The target is a PqqA binding protein from Pseudomonadota: MIDMSQKPIVNRHVRLQWEPSQSSYVLLYPEGMVKLNVSASEILRECNGEHTVADICHTLQSRYPEAGSLHQDVCDFFSGAGDKGWTDFV

The starting binder is a nanobody (VHH) of 118 residues: QVQLQESGGGLVQPGGSLRLSCAASGFTLRSYELSWVRQAPGEGREWVSSIDGILALKYYADSVKGRFTIARDNVKNTLYLLMDSLKSDDTAVYYCARNKYTVGDTSWGQGTQVTVSS

Predicted structure:
């Protein structure tokens, strides 16, 4: 259960990296690499341990005003990302 | 149980228009990146357009910018591709596809044929 006041951070054994040949971000981890879609990339780029989930939603809504309410979708993302070992909380 | 069913293809003259539909079942569109990908005879698959599930951003290949419009109807659980100013180069089988966070999670429909001929 994700609390809007939690501060997500990309897990330290995972690296978020821009990949020019793919024109996308990728996640690098010891056993491989995955190519991210745009939503996952934009959310993970905000995960530095200093922003709450609420802050991230506000930032993305300001950046993408036609997205509408994002909070449920972003919370669902962090539930899935946590399960995959991509993110943790400070 | 996830199914994607394309429809709306057909034969059209150059300069014409078509609207493709992709009816989704077994999942709701809202959380997924949805894409149109096409395959011309004897060629590999070529990405055409995507709409992002969370941010609702729309993306187009350079070859279709200004001519094609991707749209999503979350109530009808249907993805659309509105194609205008069709050219013979647009002749292909058009597939819809979904992924959640990574390209490797892609599920595909069966395709609908679009033929543009004079």
């Amino acid at each position: 259960m994700i609390d809007m006041s939690q501060k997500p951070i990309v897990n330290r054994h995972v690296r978020l990296q821009w990949e020019p040949s793919q024109s996308s971000y990728v996640l690098l981890y010891p056993e491989g690499m995955v190519k991210l879609n745009v939503s996952a990339s934009e959310i993970l780029r905000e995960c530095n341990g200093e922003h709450t989930v609420a802050d991230i939603c506000h930032t993305l809504q300001s950046r993408y005003p036609e997205a509408g309410s994002l909070h449920q979708d972003v919370c669902d993302f962090f539930s899935g990302a946590g399960d995959k070992g991509w993110t943790d909380f400070v | 149980q996830v199914q994607l069913q394309e429809s709306g293809g057909g034969l059209v003259q150059p300069g014409g228009s078509l609207r493709l539909s992709c009816a989704a079942s077994g999942f709701t569109l809202r959380s997924y990146e949805l894409s149109w990908v096409r395959q011309a005879p004897g060629e590999g698959r070529e990405w055409v357009s995507s709409i992002d599930g969370i941010l609702a951003l729309k993306y187009y290949a350079d070859s279709v910018k200004g001519r094609f419009t991707i749209a999503r109807d979350n109530v009808k659980n249907t993805l659309y591709l509105l194609m205008d100013s069709l050219k013979s180069d647009d002749t292909a089988v058009y597939y819809c596809a979904r992924n959640k966070y990574t390209v490797g999670d892609t599920s595909w429909g069966q395709g609908t044929q679009v033929t543009v001929s004079s």

The site centres on target V34 to A40, where a strand runs through N37 into a helix. Nearby lie target Y64, L70, the acidic D73 and the aromatic F77 and W86. The binder's CDR3 pairs with the strand's backbone, CDR2 rests against the helix, and CDR1 reaches target D73.

Numbering is sequential along each chain, with no antibody scheme, and every substitution is in the binder. All structures and binding outcomes here are computer predictions, not measurements.

Round 1. Is I54Q+L55S likely to harm binding?

Result: Yes, likely harmful. In CDR2, I54 lies against target S39 and D73, and L55 against target S39, E42 and Y64. With both made polar, the binder cannot be placed reliably, which suggests that this patch needs some hydrophobic cover.

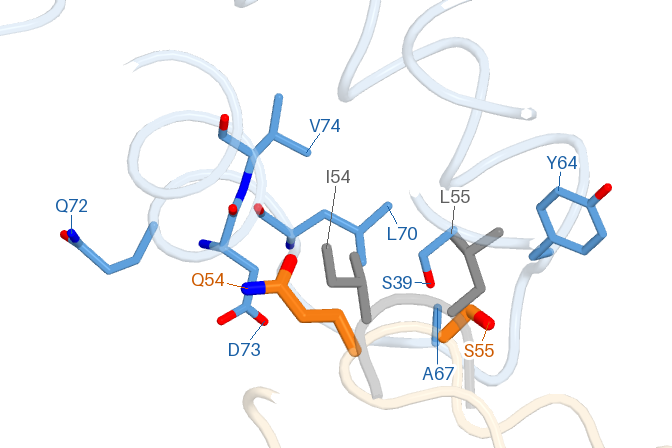
I54Q+L55S is overlaid on the earlier pose, with old side chains gray, new ones orange and target residues, including S39, Y64 and D73, blue. The close-ups each come from a single predicted structure, whose polar contacts are dashed; the text follows the consensus of the predictions, so the two can differ.

Round 2. Would R30E+E33P be expected to give a better binder than the start?

Result: No, a worse one. Binder R30 forms a salt bridge with target D73, while binder E33 only grazes target N37 and V38. The variant has no dependable pose. Glutamate could repel the aspartate, and proline could distort CDR1.

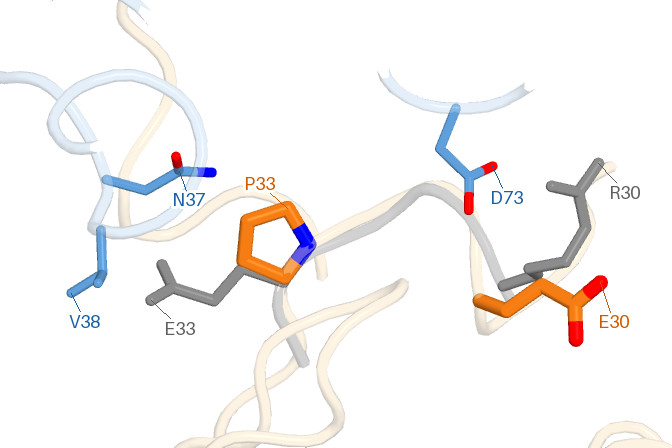
R30E+E33P is overlaid on the earlier pose beside target N37, V38 and D73.

Round 3. Is D52S+N99Y a predicted gain, a loss or neutral for binding?

Result: Loss. Binder D52 hydrogen-bonds to the backbone and side chain of target S39, and binder N99 to target N37. Serine may be too short and tyrosine too bulky to keep these bonds, though the variant's placement is too uncertain to tell.

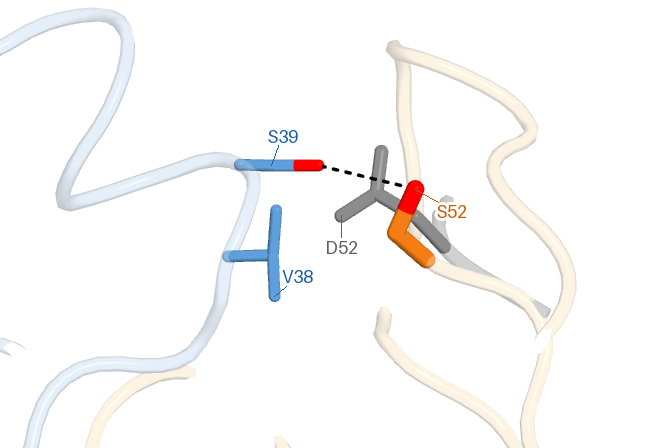
D52S is shown with target V38 and S39.

Round 4. Is Y101L+V103W likely to hurt binding?

Result: Yes, it likely hurts. Binder Y101 and V103 make backbone hydrogen bonds with target N37 and K35, respectively, and the tyrosine ring nestles among target A40, F77 and W86. No trustworthy pose remains. Leucine may underfill the ring's space, or tryptophan may crowd the strand.

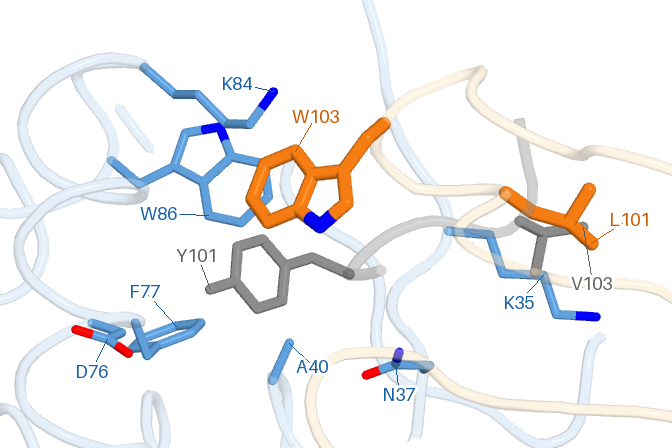
Y101L+V103W is overlaid on the earlier pose near target K35, N37, F77 and W86.

Round 5. Would Y59H+Y101F give a better predicted binder?

Result: No, an equivalent one, so the start remains the best design so far. Binder Y59 touches target V38, whereas H59 makes no lasting contact. F101 keeps the tyrosine's interactions and adds target G80 and K84. The changes may offset each other, or both may matter little.

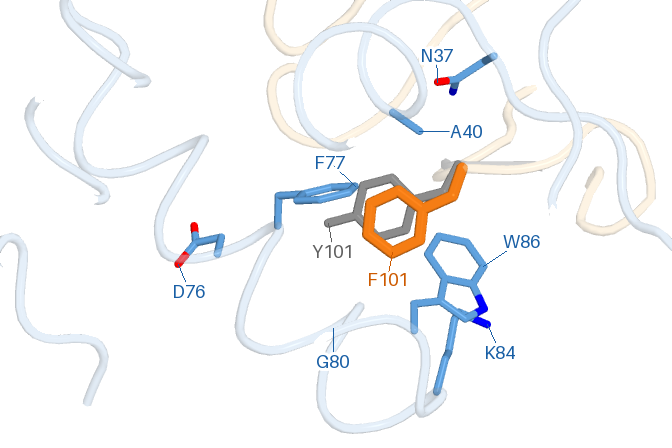
Y101F is shown among target A40, F77, G80, K84 and W86.

Round 6. In predicted binding, is D52Q+I54K a gain, a loss or neutral?

Result: Loss. The complex is no longer modelled with confidence. Aspartate suits the exposed backbone at the start of a helix, where target S39 sits, and the longer, neutral glutamine may fit less well. Lysine might pair with target D73, but it replaces isoleucine's compact packing.

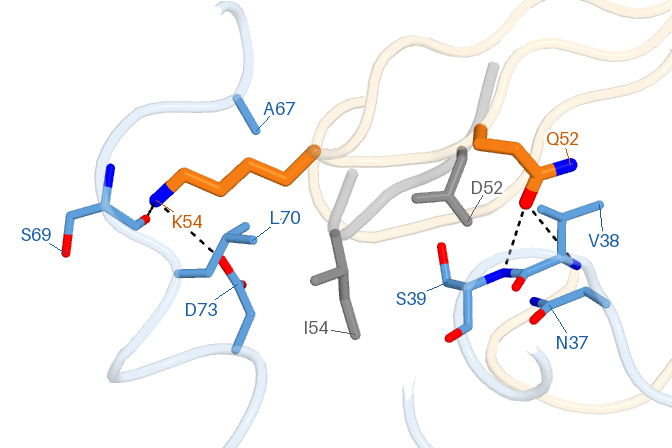
D52Q+I54K is shown near target S39, L70 and D73.

Round 7. Is E33Y+I54F likely to be harmful to binding?

Result: No, likely beneficial, and it becomes the best design so far. Binder Y33 rests on target N37 and V38, which glutamate hardly reaches. F54 keeps target S39 and D73 and extends to I43 and L70. Binder L55 also picks up target V38, and binder A56 meets target E66. Broader packing plausibly explains the gain, though neither substitution is tested alone.

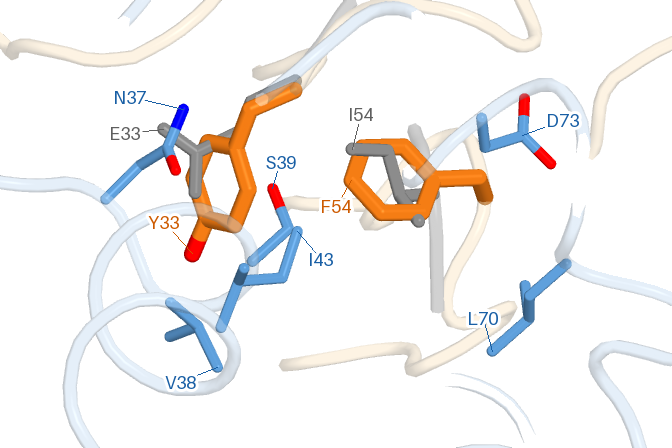
E33Y+I54F is shown with target N37, V38, I43 and L70.

Round 8. Would F54M+G104T be expected to improve on that binder?

Result: No, it is about equivalent and is not kept. Methionine, flexible and hydrophobic, covers target S39, I43, L70 and D73 as phenylalanine does. Binder position 104 has no consistent partner as either glycine or threonine.

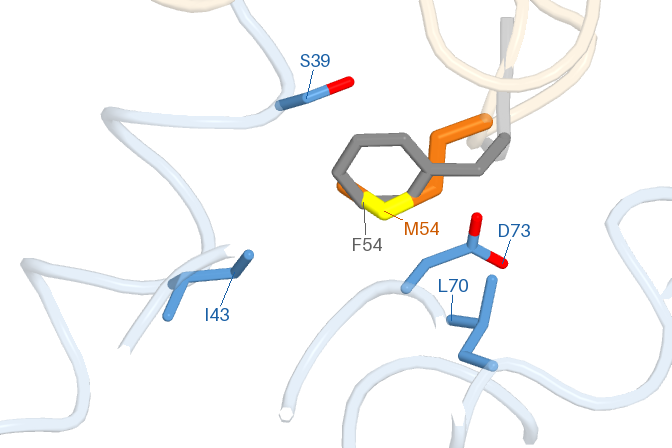
F54M is shown against target S39, I43, L70 and D73.

Round 9. Does T102V+G104E count as a gain, a loss or neutral for modelled binding?

Result: A large gain, and both substitutions carry forward. V102 meets target V34 and W86 as threonine does, but has a methyl in place of the hydroxyl, which may suit these nonpolar neighbours. E104 engages where glycine does not, lying against target V34 and K35 and hydrogen-bonding to the K35 backbone. Either substitution or both could be responsible, and the gain comes even though binder Y101 loses a contact with target K84.

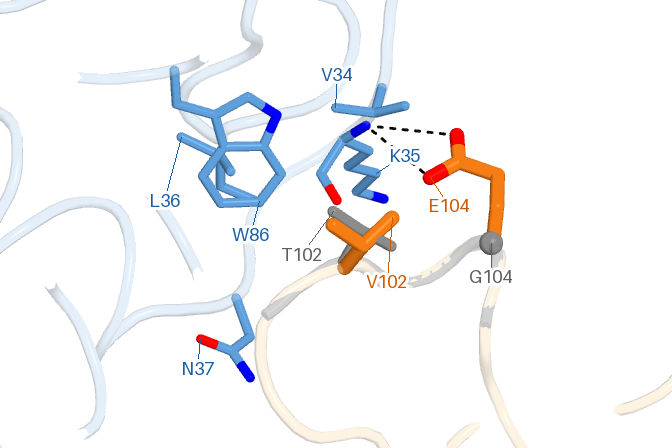
T102V+G104E is shown beside target V34, K35 and W86.

Round 10. Is K100Y+E104W likely to damage binding?

Result: Yes, likely very damaging, and no reliable pose emerges. Binder K100 bonds through its backbone to target N37, while binder E104 holds the target strand. Tryptophan cannot accept a hydrogen bond as glutamate does, and the added rings may upset the shape of CDR3.

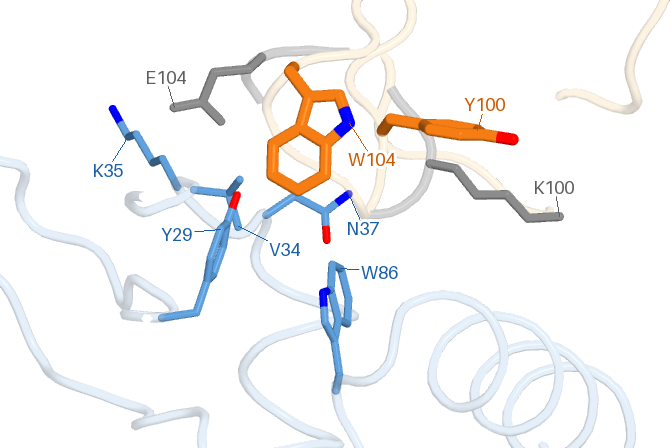
K100Y+E104W is overlaid on the earlier pose near target V34, K35 and N37.

Round 11. Would ordering L55T+Y101T give a better binder, going by the prediction?

Result: No, a far worse one, with no settled placement. Binder L55 spans target V38, S39, E42 and Y64, and binder Y101 fills the space by target A40, F77 and W86. Threonine is probably too small and polar for one or both jobs.

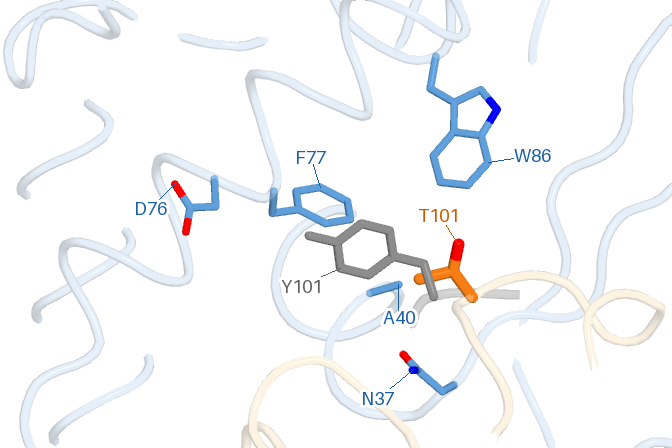
Y101T is shown with target N37, A40, F77 and W86.

Round 12. Is Y33F+Y101F a computed gain, a loss or neutral for binding?

Result: Loss. Each ring sheds only its hydroxyl. F33 still touches target N37 and V38, and F101 keeps its backbone bond and its packing against target A40, F77 and W86. The contacts do not explain the drop.

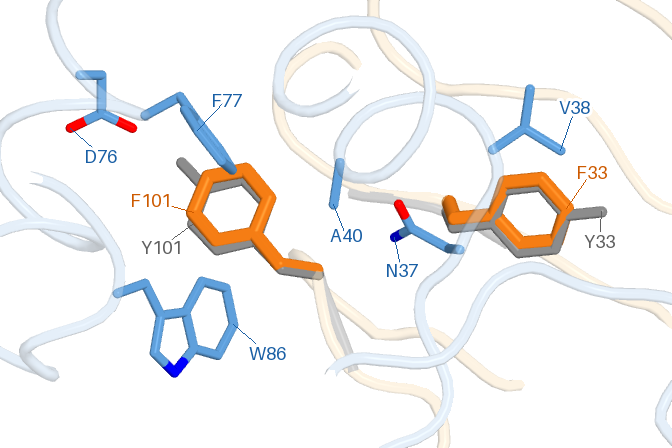
Y33F+Y101F is shown with target N37, V38, F77 and W86.

Round 13. Is F54V+L55M likely to weaken binding?

Result: Yes, likely by a lot. V54 retains only target D73, giving up S39, I43 and L70. M55 keeps target E42 and Y64 and adds L60, but leaves V38 and S39. CDR2 seems to lose much of its hold on the start of the helix.

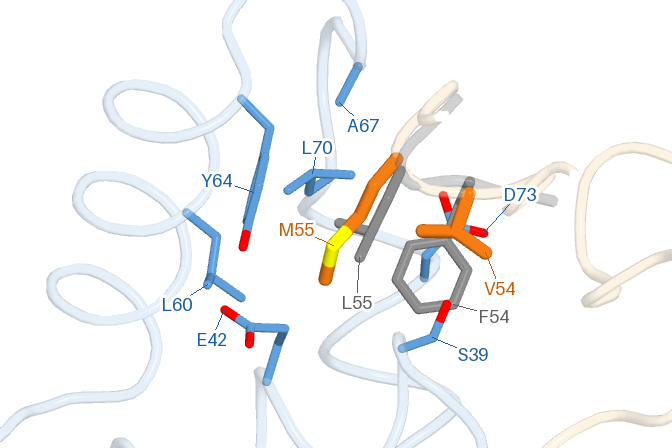
F54V+L55M is shown among target S39, E42, L60, Y64 and D73.

Round 14. Would Y33I+L55F be expected to bind better than the best design so far?

Result: No, far worse. Binder Y33 and L55 both press on target V38, and without them the pose is uncertain. Isoleucine may lack the tyrosine's reach, while a rigid phenyl ring may not fit leucine's place beside target E42 and Y64.

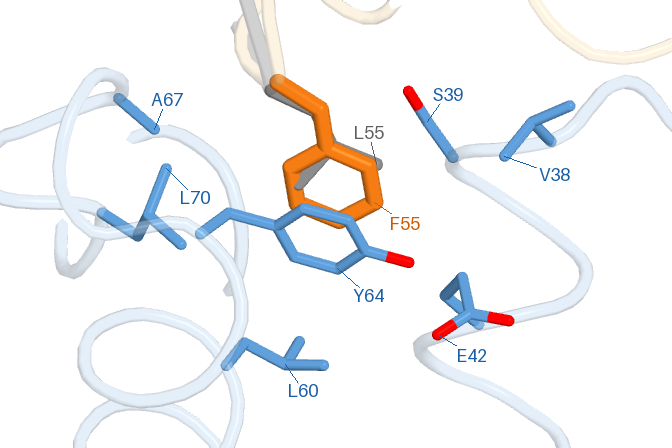
L55F is shown near target V38, S39, E42 and Y64.

Round 15. Which label fits the predicted binding of A56R+K100Y: gain, loss or neutral?

Result: A large loss. Binder A56 touches target E66, so arginine might offer a salt bridge, yet no convincing complex forms. Arginine may be too bulky, or Y100 may disturb the backbone bond to target N37. K100Y also appears in round 10, but is not alone there either.

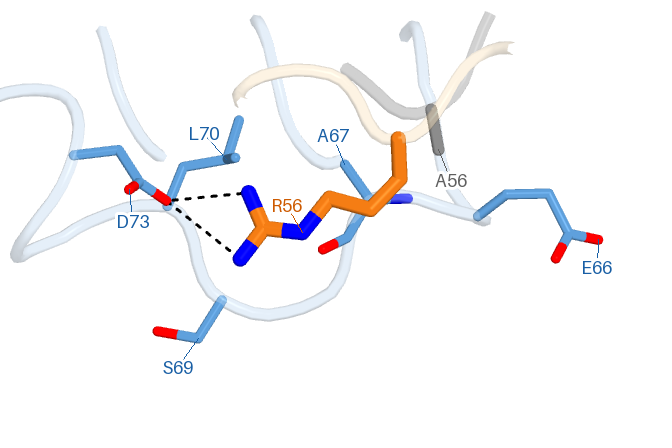
A56R is shown beside target E66, A67 and L70.

Round 16. Is K100R+Y101F likely to be harmful to binding?

Result: Yes, likely very harmful. Both positions keep their backbone bonds to target N37, and F101 retains the ring's packing while adding target G80. Binder E104 stops packing against target K35, but such small changes do not account for so large a fall.

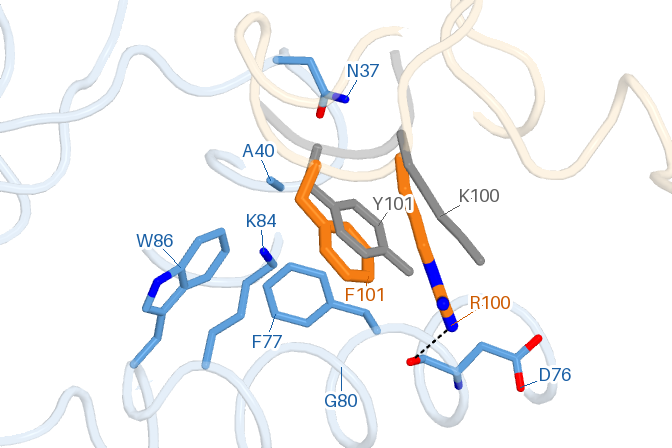
K100R+Y101F is shown with target N37, F77, G80 and W86.

Round 17. Would F54I+L57S give a better predicted binder?

Result: Yes, a far better one, and it becomes the best design so far. Position 54 returns to isoleucine, keeping target S39 and D73 but releasing I43 and L70. S57 touches target Y64 as leucine does, and binder E104 loses its packing on target K35 here too. The contacts leave the gain unexplained. A smaller, more polar CDR2 may settle more easily, but neither substitution is isolated.

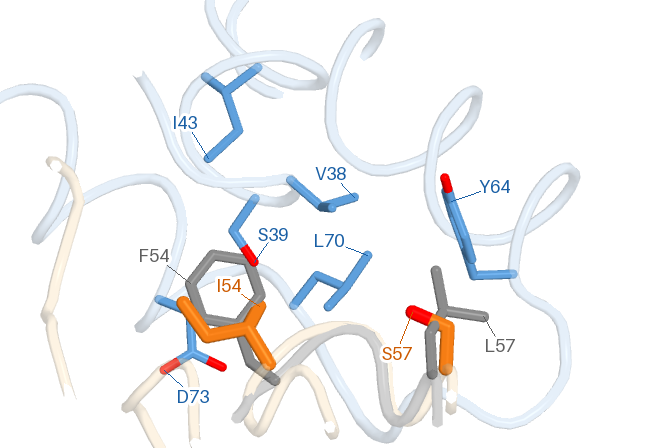
F54I+L57S is shown with target S39, I43, Y64, L70 and D73.

Round 18. For expected binding, is S31G+I54M a gain, a loss or neutral?

Result: Neutral, so it is not kept. Binder position 31 only brushes target D73 as either serine or glycine. M54 adds target I43 to S39 and D73, again suggesting that a longer reach here need not help.

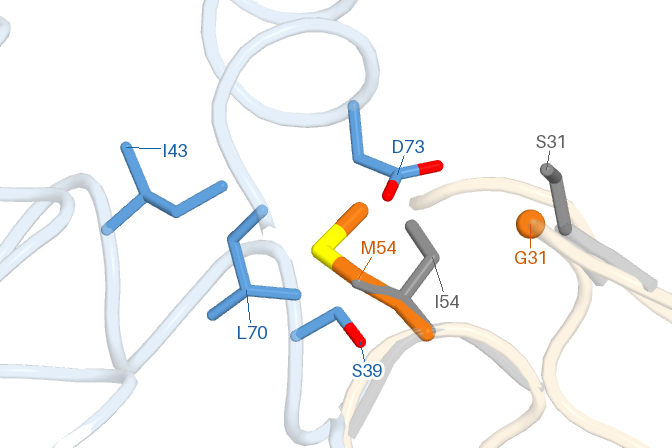
S31G+I54M is shown near target S39, I43, L70 and D73.

Round 19. Is L55M+A56F likely to impair binding?

Result: Yes, it likely does. M55 holds target S39, E42 and Y64 but loses V38, as in round 13. F56 meets target A67 instead of E66. Branched leucine and small alanine may simply fit this surface more closely.

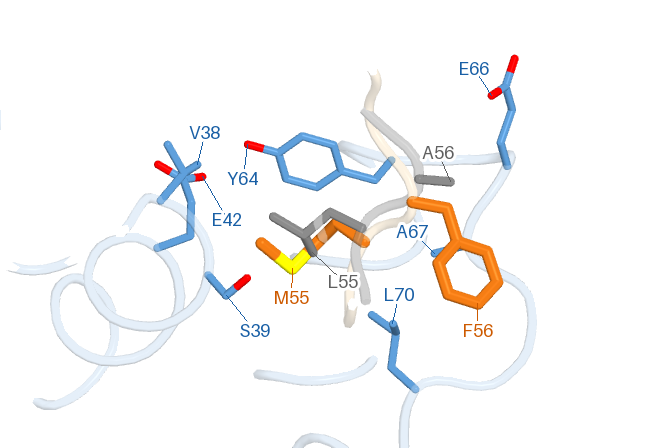
L55M+A56F is shown with target V38, Y64, E66 and A67.

The best design overall comes from round 17. It differs from the start by E33Y+L57S+T102V+G104E, has a confidently modelled interface and is predicted to bind far better.

Its sequence is: QVQLQESGGGLVQPGGSLRLSCAASGFTLRSYYLSWVRQAPGEGREWVSSIDGILASKYYADSVKGRFTIARDNVKNTLYLLMDSLKSDDTAVYYCARNKYVVEDTSWGQGTQVTVSS

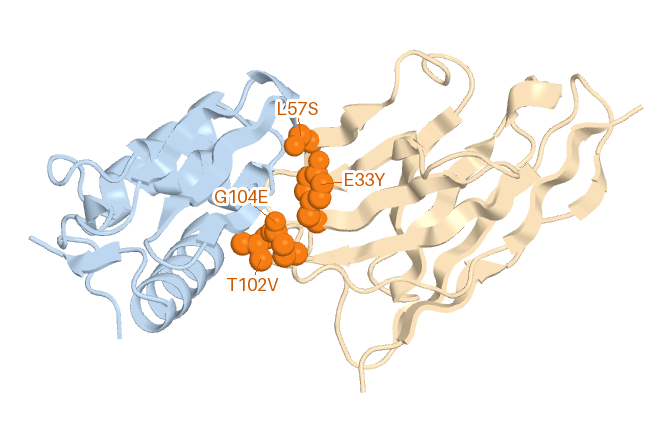
The whole final complex shows the target in pale blue and the binder in pale orange, with side chains that differ from the start as orange spheres.

Against this target, the predictions favor a CDR3 whose backbone, at K100, Y101 and V103, bonds to target N37 and K35. They favor an aromatic ring at binder 101 against target A40, F77 and W86, with tyrosine the safer choice. Beside target V34, they favor the pairing of a small nonpolar V102 with a hydrogen-bond acceptor, E104.

Around the helix, the favored binder has Y33 on target V38, D52 bonded to target S39, and leucine at 55 reaching target Y64. Binder 54 accepts isoleucine, methionine or phenylalanine, and the best combination puts isoleucine there with small residues at 56 and 57. That design also keeps binder R30 paired with target D73 and binder N99 with target N37.

The predictions disfavor variants that make binder 54 and 55 polar, reverse the charge at 30, replace D52 or K100, remove the ring at 101, or add bulky rings at 55, 56, 99, 103 or 104. Because the substitutions come in pairs, each single-position preference remains an inference.